# Substitutions in a minibinder against a Herbaspirillum HEAT repeat protein

The target was a HEAT repeat domain-containing protein from Herbaspirillum.

Target sequence: MKPKRCLPLSRSLAMYGLLLLTPPCIHATESAADDLSLLRQTPTFALGQVGFIGHISESEQRYRRLLQSPAALELFTRLIDDGSATKEARLYAACALRKLNAAQFVQLTNELRKEGGHVSVLRTDILQRESIQDQLQTIAQHGCADAHWR

Starting binder sequence: QIPEKDFQRFKKQLEDFQSQVRNGEDIPLDELAGWIAFLEEQVKYRGLHMKKHPGVDPEKLKEVHDIAAELYGETIAAYEKKKAAQ

The two are predicted to dock like this:
Amino acid sequence: MKPKRCLPLSRSLAMYGLLLLTPPCIHATESAADDLSLLRQTPTFALGQVGFIGHISESEQRYRRLLQSPAALELFTRLIDDGSATKEARLYAACALRKLNAAQFVQLTNELRKEGGHVSVLRTDILQRESIQDQLQTIAQHGCADAHWR
Amino acid sequence: QIPEKDFQRFKKQLEDFQSQVRNGEDIPLDELAGWIAFLEEQVKYRGLHMKKHPGVDPEKLKEVHDIAAELYGETIAAYEKKKAAQ
């Protein structure tokens, strides 16, 4: 569902000096459903600055927004075992679970660890195929804060 | 600033992958998808990259970005071809 937020009415009436004429819906934020849908299919796993300009990848931006959701624990608990999601997406879920439910992290990531395989990890400007088991071990030991992944 | 050694390593990474694609190597779909996303970032932010690194030789930056743009199209074609064959 794609909600429409802005009322055209506020545009036409702003002329008369009401300070309350700033539109209350000026936040052009993507919905959590859109962020989750796009994150689920991410083909790369990157944490921290990437590229020559040192920007945060679009997938990590979606991950960070979802992590702030009141439903974050529930949605990432579902994502970690979602076989229709990419393994890179499920690693973002592992990051969330390490932060939000560290006591259950090993149990919750067990199926992904058993599946194994490789993921595309972006480290600055270098794209590498790395094992899921190594990524999960690093997440278990250090979490996913930028400092450990740069 | 990007050290010359790091620039050459990055360029070689692009050229090596381009060779794999052009030689028709059987690359997994998930690896191709990762490369497509990676190359899209390089193409999308090309102008900002050149602006952020004014001390880097602009001809070298252009060369690498041109390789990335060409490889982006070739990698998409390889992905679609492999997907259609499944």

All structures and binding effects described here were predicted by computation, and none was measured.

## Step 1: R9I/D30Y/F38Y

For R9I/D30Y/F38Y, the model expected binding to fall far below that of the starting design. On binder helix 2, Tyr30 still touched target Arg129 but lacked aspartate's salt bridge, and Tyr38 met target Asp125 instead of Leu127. On helix 1, Ile9 made no lasting contact, and Gln13 lost its hydrogen bond to the target's Leu127 backbone. Any of these losses could have contributed.

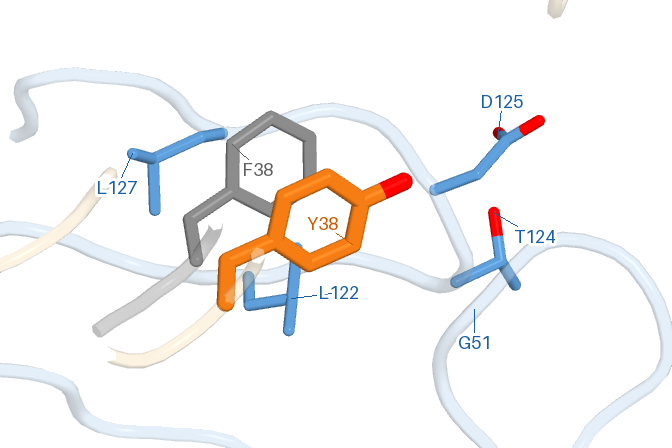
F38Y, with the old side chain gray, the new one orange, and target residues including Leu122, Asp125 and Leu127 blue. In every panel, a dashed line is a polar contact in that particular model; only those that persist from model to model count as bonds in the text.

## Step 2: E31D/G55D

Predicted binding deteriorated after E31D/G55D. Binder Asp31, on helix 2, gained a salt bridge with target Arg129, while loop position 55 stayed out of the interface. Binder Gln13 lost contact with target Ile126, but other contacts formed, so the decline had no clear structural explanation.

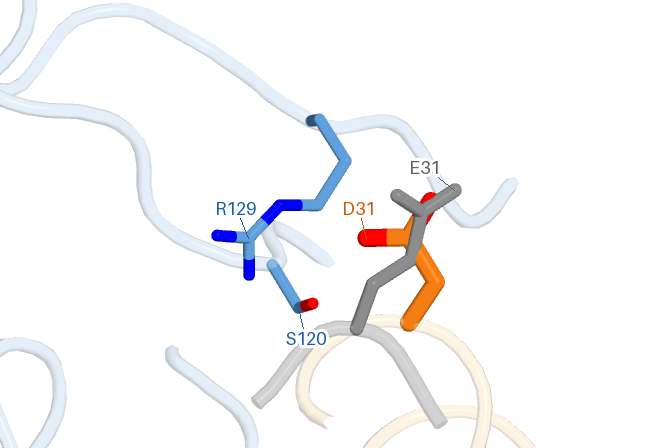
E31D beside target Ser120 and Arg129.

## Step 3: Q13A/W35F/H49F

After Q13A/W35F/H49F, the computed affinity was lower. Binder Gln13 had hydrogen-bonded to the target backbone at Asp125 and Leu127, which alanine's methyl group could not do. The new phenylalanines on helix 2 retained contact with target Leu127 and Ile53. The missing hydrogen bonds were a plausible cause, although the binder also shifted position.

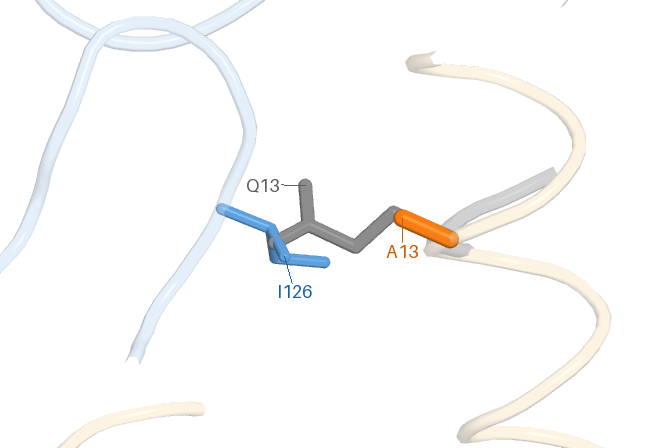
Q13A near target Ile126, with the old binder laid onto the new pose.

## Step 4: A37D/H49F

Modelled affinity after A37D/H49F stood about level with that of the best design so far. On binder helix 2, Asp37 stayed against target Pro43 and added a hydrogen bond to Thr44, while Phe49 reached target Phe52 as well as Ile53. The extra contacts brought no evident benefit, and the starting design was retained.

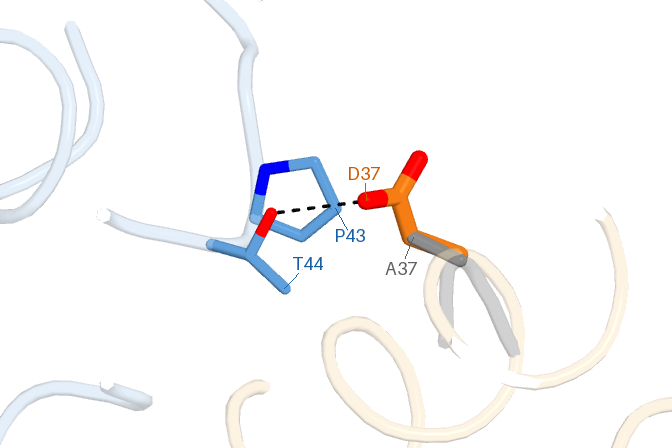
A37D beside target Pro43 and Thr44.

## Step 5: F10V/D30E

The substitutions F10V/D30E hurt predicted binding. Binder Val10, on helix 1, still touched target Phe52 and Asp125, and binder Glu30 preserved the salt bridge with target Arg129. Valine may have covered its partners less fully than an aromatic ring, and binder Phe38 also parted from target Leu127.

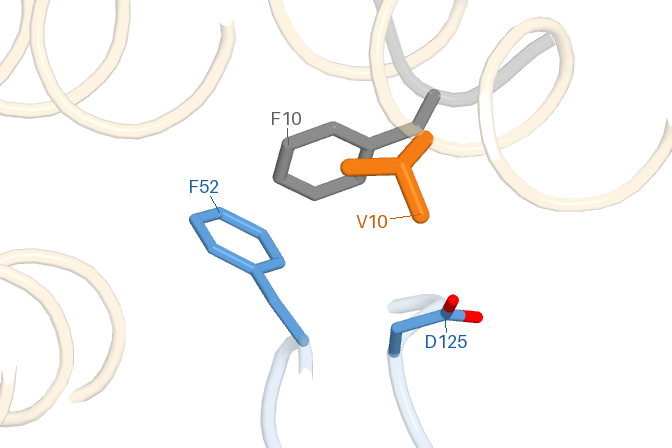
F10V with target Phe52 and Asp125.

## Step 6: Q42E/H49F

For Q42E/H49F, the model expected binding to rise. On binder helix 2, Gln42 had lacked a steady partner, whereas Glu42 lay against the target loop at Gly51 and Phe52 and hydrogen-bonded to the Phe52 backbone. Binder Phe49 touched target Ile53, as histidine had. A carboxylate is a good acceptor for a backbone amide, which may explain the gain, though neither substitution was tested alone. This became the best design so far.

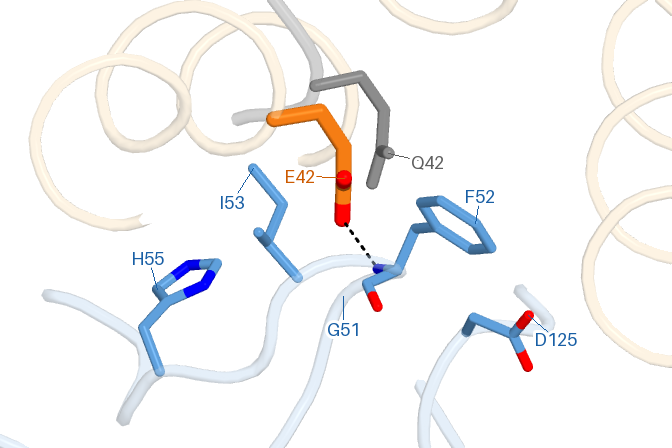
Q42E near target Gly51, Phe52, Ile53 and His55.

## Step 7: F10I/E42S/F49I

Computed binding weakened after F10I/E42S/F49I. Binder Ile10 lost the phenylalanine's contact with target Phe52, and the short Ser42 no longer held the target loop. Binder Ile49 touched both Phe52 and Ile53 in that loop, apparently without compensating.

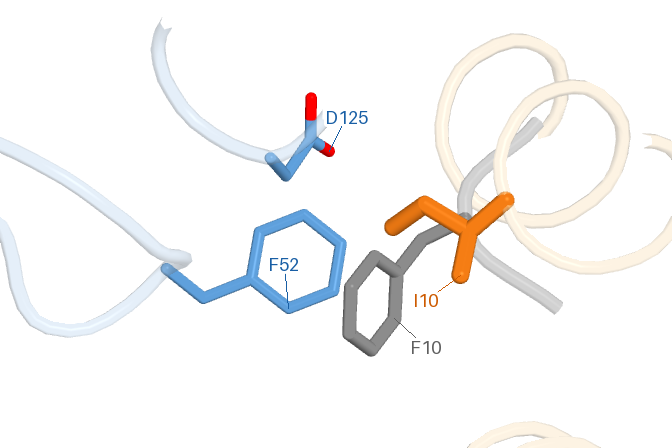
F10I with target Phe52 and Asp125.

## Step 8: F38V/F49N

After F38V/F49N, the predicted affinity was much lower. Binder Val38 still met target Leu122 and Leu127, and binder Asn49 still met target Ile53. With the partners unchanged, the likely cost was that smaller or more polar side chains buried less of these hydrophobic surfaces.

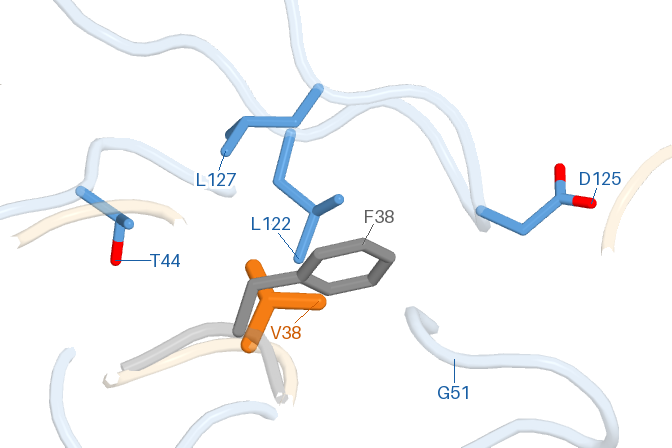
F38V among target Gly51, Leu122 and Leu127.

## Step 9: E31Q/F38G/E41Y

Expected affinity after E31Q/F38G/E41Y stood far below that of the best design so far. The binder could not be placed reliably, so its new contacts were unknown. Gly38 removed the ring that had covered target Leu122 and Leu127 and may have destabilized helix 2. On the same helix, Tyr41 replaced a glutamate that had hydrogen-bonded to target His55 and the Glu58 backbone.

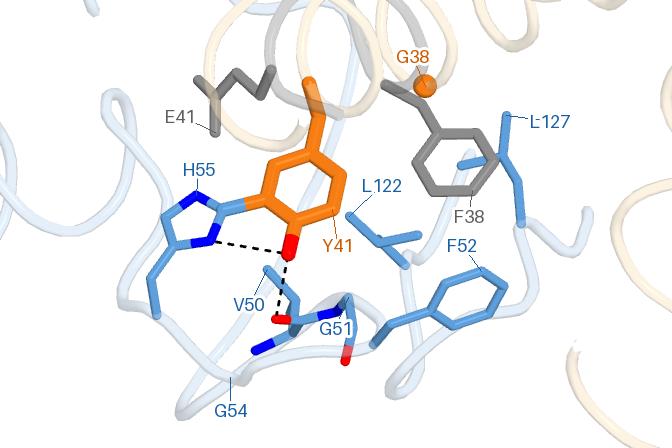
E41Y and F38G with target Phe52, His55, Leu122 and Leu127.

## Step 10: F38Y/Y45Q/F49L

In the prediction, F38Y/Y45Q/F49L hurt binding. Binder Tyr38 kept its leucine partners and added a hydrogen bond to the target's Asp125 backbone. Further along helix 2, Gln45 lost tyrosine's hydrogen bond to target Glu58, and Leu49 stayed on target Ile53. Binder Glu42 also lay less closely against target Phe52, and these losses may have outweighed the new bond.

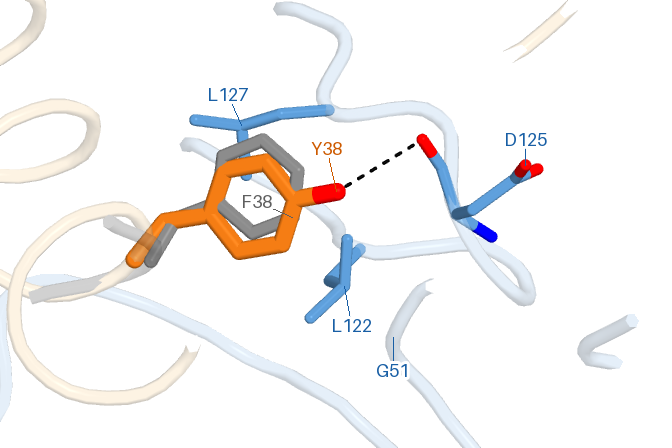
F38Y with target Gly51, Leu122, Asp125 and Leu127.

## Step 11: R9V/Q13M/E41R

For R9V/Q13M/E41R, the model expected binding to fall sharply. Binder Arg41 turned a like-charge approach to target Glu58 into a salt bridge. However, binder Val9 gave up the salt bridge that Arg9 made with target Asp125 in the best design so far, and Met13 traded backbone hydrogen bonds for nonpolar contact. Repairing one charge mismatch apparently could not offset these losses.

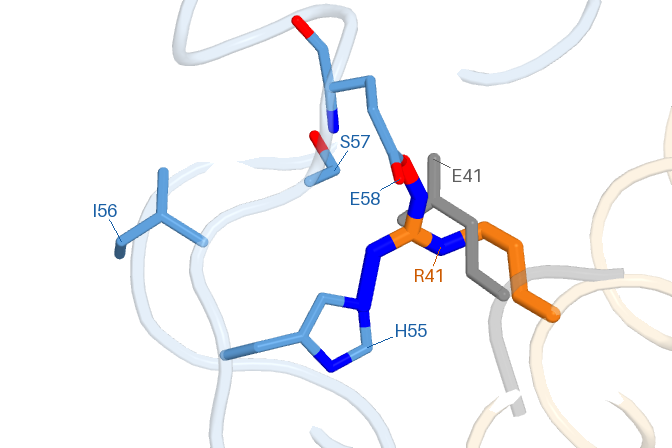
E41R beside target His55, Ser57 and Glu58.

## Step 12: R9F/E41Y/Y45R

Modelled binding deteriorated greatly after R9F/E41Y/Y45R. The binder shifted: its Phe9 met target Gln128, its Tyr41 moved to target Pro43 and Thr44, and its Arg45 formed a salt bridge with target Asp125. This arrangement seemed a poor replacement for the original polar contacts, including those with target His55 and Glu58.

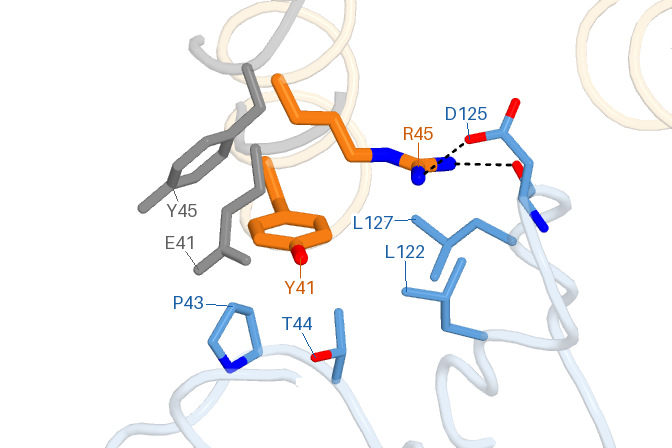
E41Y and Y45R with target Pro43, Thr44 and Asp125, the old binder laid onto the new pose.

## Step 13: D6Y/E31L/E42P

After D6Y/E31L/E42P, the computed affinity was far lower. Binder Tyr6, on helix 1, rested against target Phe52, and binder Leu31 remained beside target Arg129. Binder Pro42 lost glutamate's hold on the target loop and, having no backbone amide hydrogen, may also have distorted helix 2.

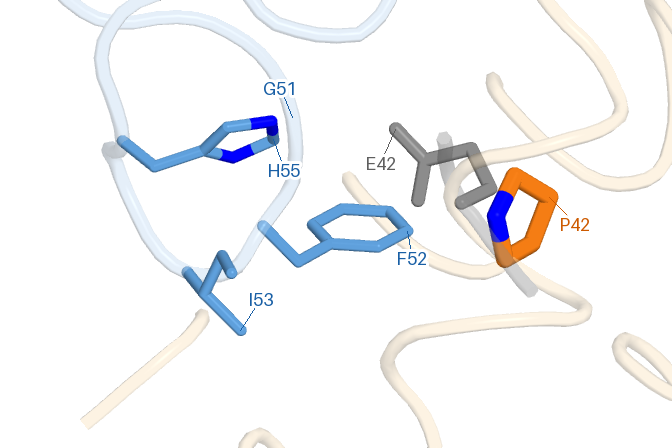
E42P near target Gly51, Phe52, Ile53 and His55.

## Step 14: E42D/F49H

Predicted affinity after E42D/F49H stood above that of the best design so far. The binder's shorter Asp42 only grazed target Phe52 and lost the backbone hydrogen bond, while the restored His49 kept contact with target Ile53. The contacts did not explain the improvement. Both substitutions were carried forward.

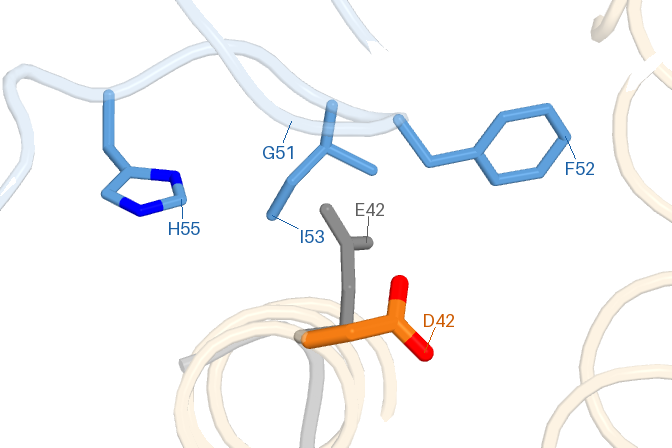
E42D with target Gly51, Phe52, Ile53 and His55.

## Step 15: D42E/R46I/I67L

The substitutions D42E/R46I/I67L helped modelled binding. Binder Glu42 regained its hydrogen bond to the target's Phe52 backbone. One helical turn away, Ile46 settled against target Phe52 and Ile53, where arginine had only brushed Ile53. A branched hydrocarbon plausibly suited this nonpolar patch better than a charged group. Binder Leu67, on helix 3, stayed out of the interface. All three were kept.

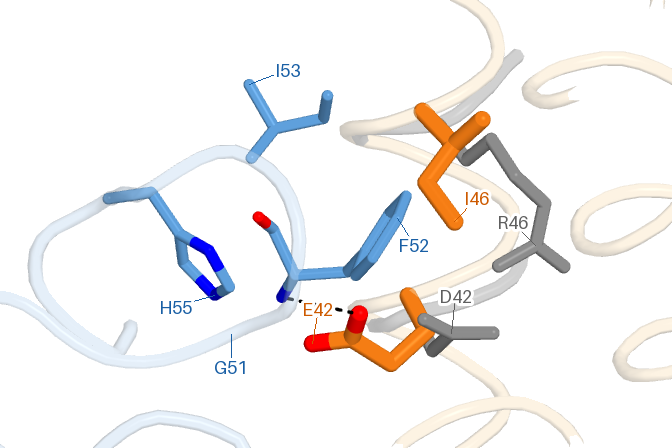
D42E and R46I beside target Gly51, Phe52, Ile53 and His55.

## Step 16: R9Y/E41N

For R9Y/E41N, the model expected binding to fall. Binder Tyr9 touched target Asp125 without arginine's salt bridge, and binder Asn41 lost the hydrogen bonds to target His55 and the Glu58 backbone. The binder's unchanged Gln13 also lost its bonds to the target backbone, suggesting that the disruption spread beyond the substituted residues.

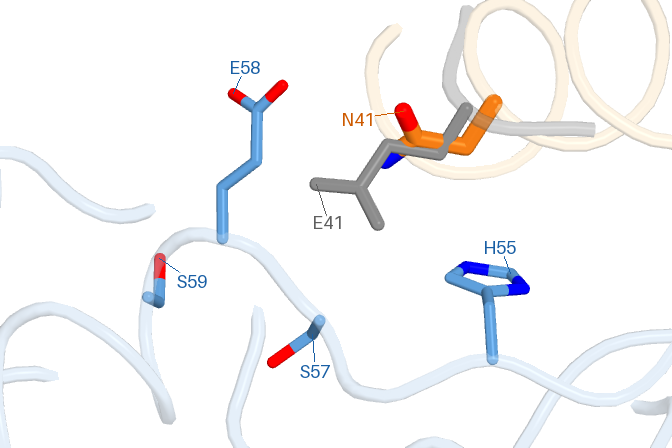
E41N near target His55, Ser57, Glu58 and Ser59.

## Step 17: E42R/I46L

Predicted binding deteriorated after E42R/I46L. Binder Arg42, a donor rather than an acceptor, hydrogen-bonded to target His55 instead of the Phe52 backbone. Binder Leu46 reached target Phe52 but not Ile53. The binder's Phe7 and Val64 also left target Phe52, and its Arg9 lost the salt bridge, suggesting a poorer overall fit.

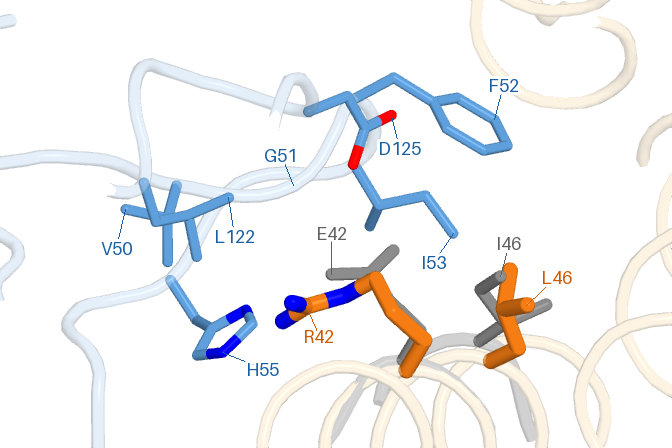
E42R and I46L with target Gly51, Phe52, Ile53 and His55.

## Step 18: E42Q/I46R

After E42Q/I46R, the expected affinity was much lower. Binder Gln42 kept the hydrogen bond to target Phe52 but left Gly51, and binder Arg46 found no steady partner. Because this variant differed from the start only by I67L, it suggested that positions 42 and 46 together supplied much of the gain.

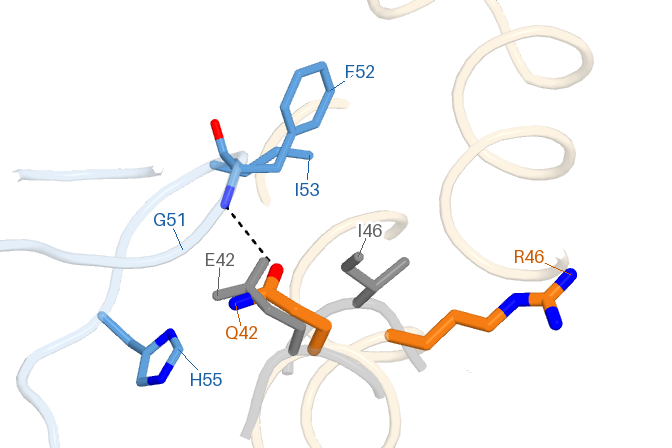
E42Q and I46R near target Gly51, Phe52, Ile53 and His55.

## The best design

The best design overall came from step 15 and differed from the start by Q42E/R46I/I67L. It was predicted to bind far better than the starting design, and its interface was modelled with confidence.

Final binder sequence: QIPEKDFQRFKKQLEDFQSQVRNGEDIPLDELAGWIAFLEEEVKYIGLHMKKHPGVDPEKLKEVHDLAAELYGETIAAYEKKKAAQ

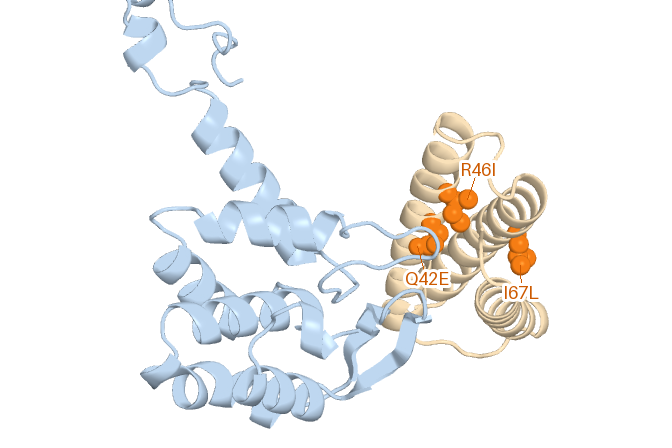
The final complex, with the target pale blue, the binder pale orange, and the side chains changed by Q42E/R46I/I67L as orange spheres.

## What this target wants from a binder

The predictions favored nonpolar cover for target Phe52 and Ile53. Binder Ile2, Phe7, Phe10, Leu61 and Val64 surrounded the former, His49 touched the latter, and Ile46 spanned both. Each improvement had an acidic residue at binder position 42, and glutamate paired with Ile46 fared best. Binder Phe38 and Trp35 supplied aromatic bulk for a second hydrophobic patch, at target Leu122 and Leu127.

Around these patches, the favored design used binder Gln13 to hydrogen-bond to the target backbone at Asp125 and Leu127, and binder Glu41 to engage target His55 and the Glu58 backbone despite the nearby like charge. Binder Arg9, Asp30 and Lys44 supplied opposite charges for target Asp125, Arg129 and Glu58, respectively.

The predictions disfavored variants with smaller side chains at binder positions 10 or 38, tyrosine at 38, serine, proline or arginine at 42, or replacements for Arg9, Gln13 or Glu41. Since substitutions always came in groups, these preferences remain inferences. An added hydrogen bond or salt bridge was often insufficient to improve predicted binding when established contacts were lost alongside it.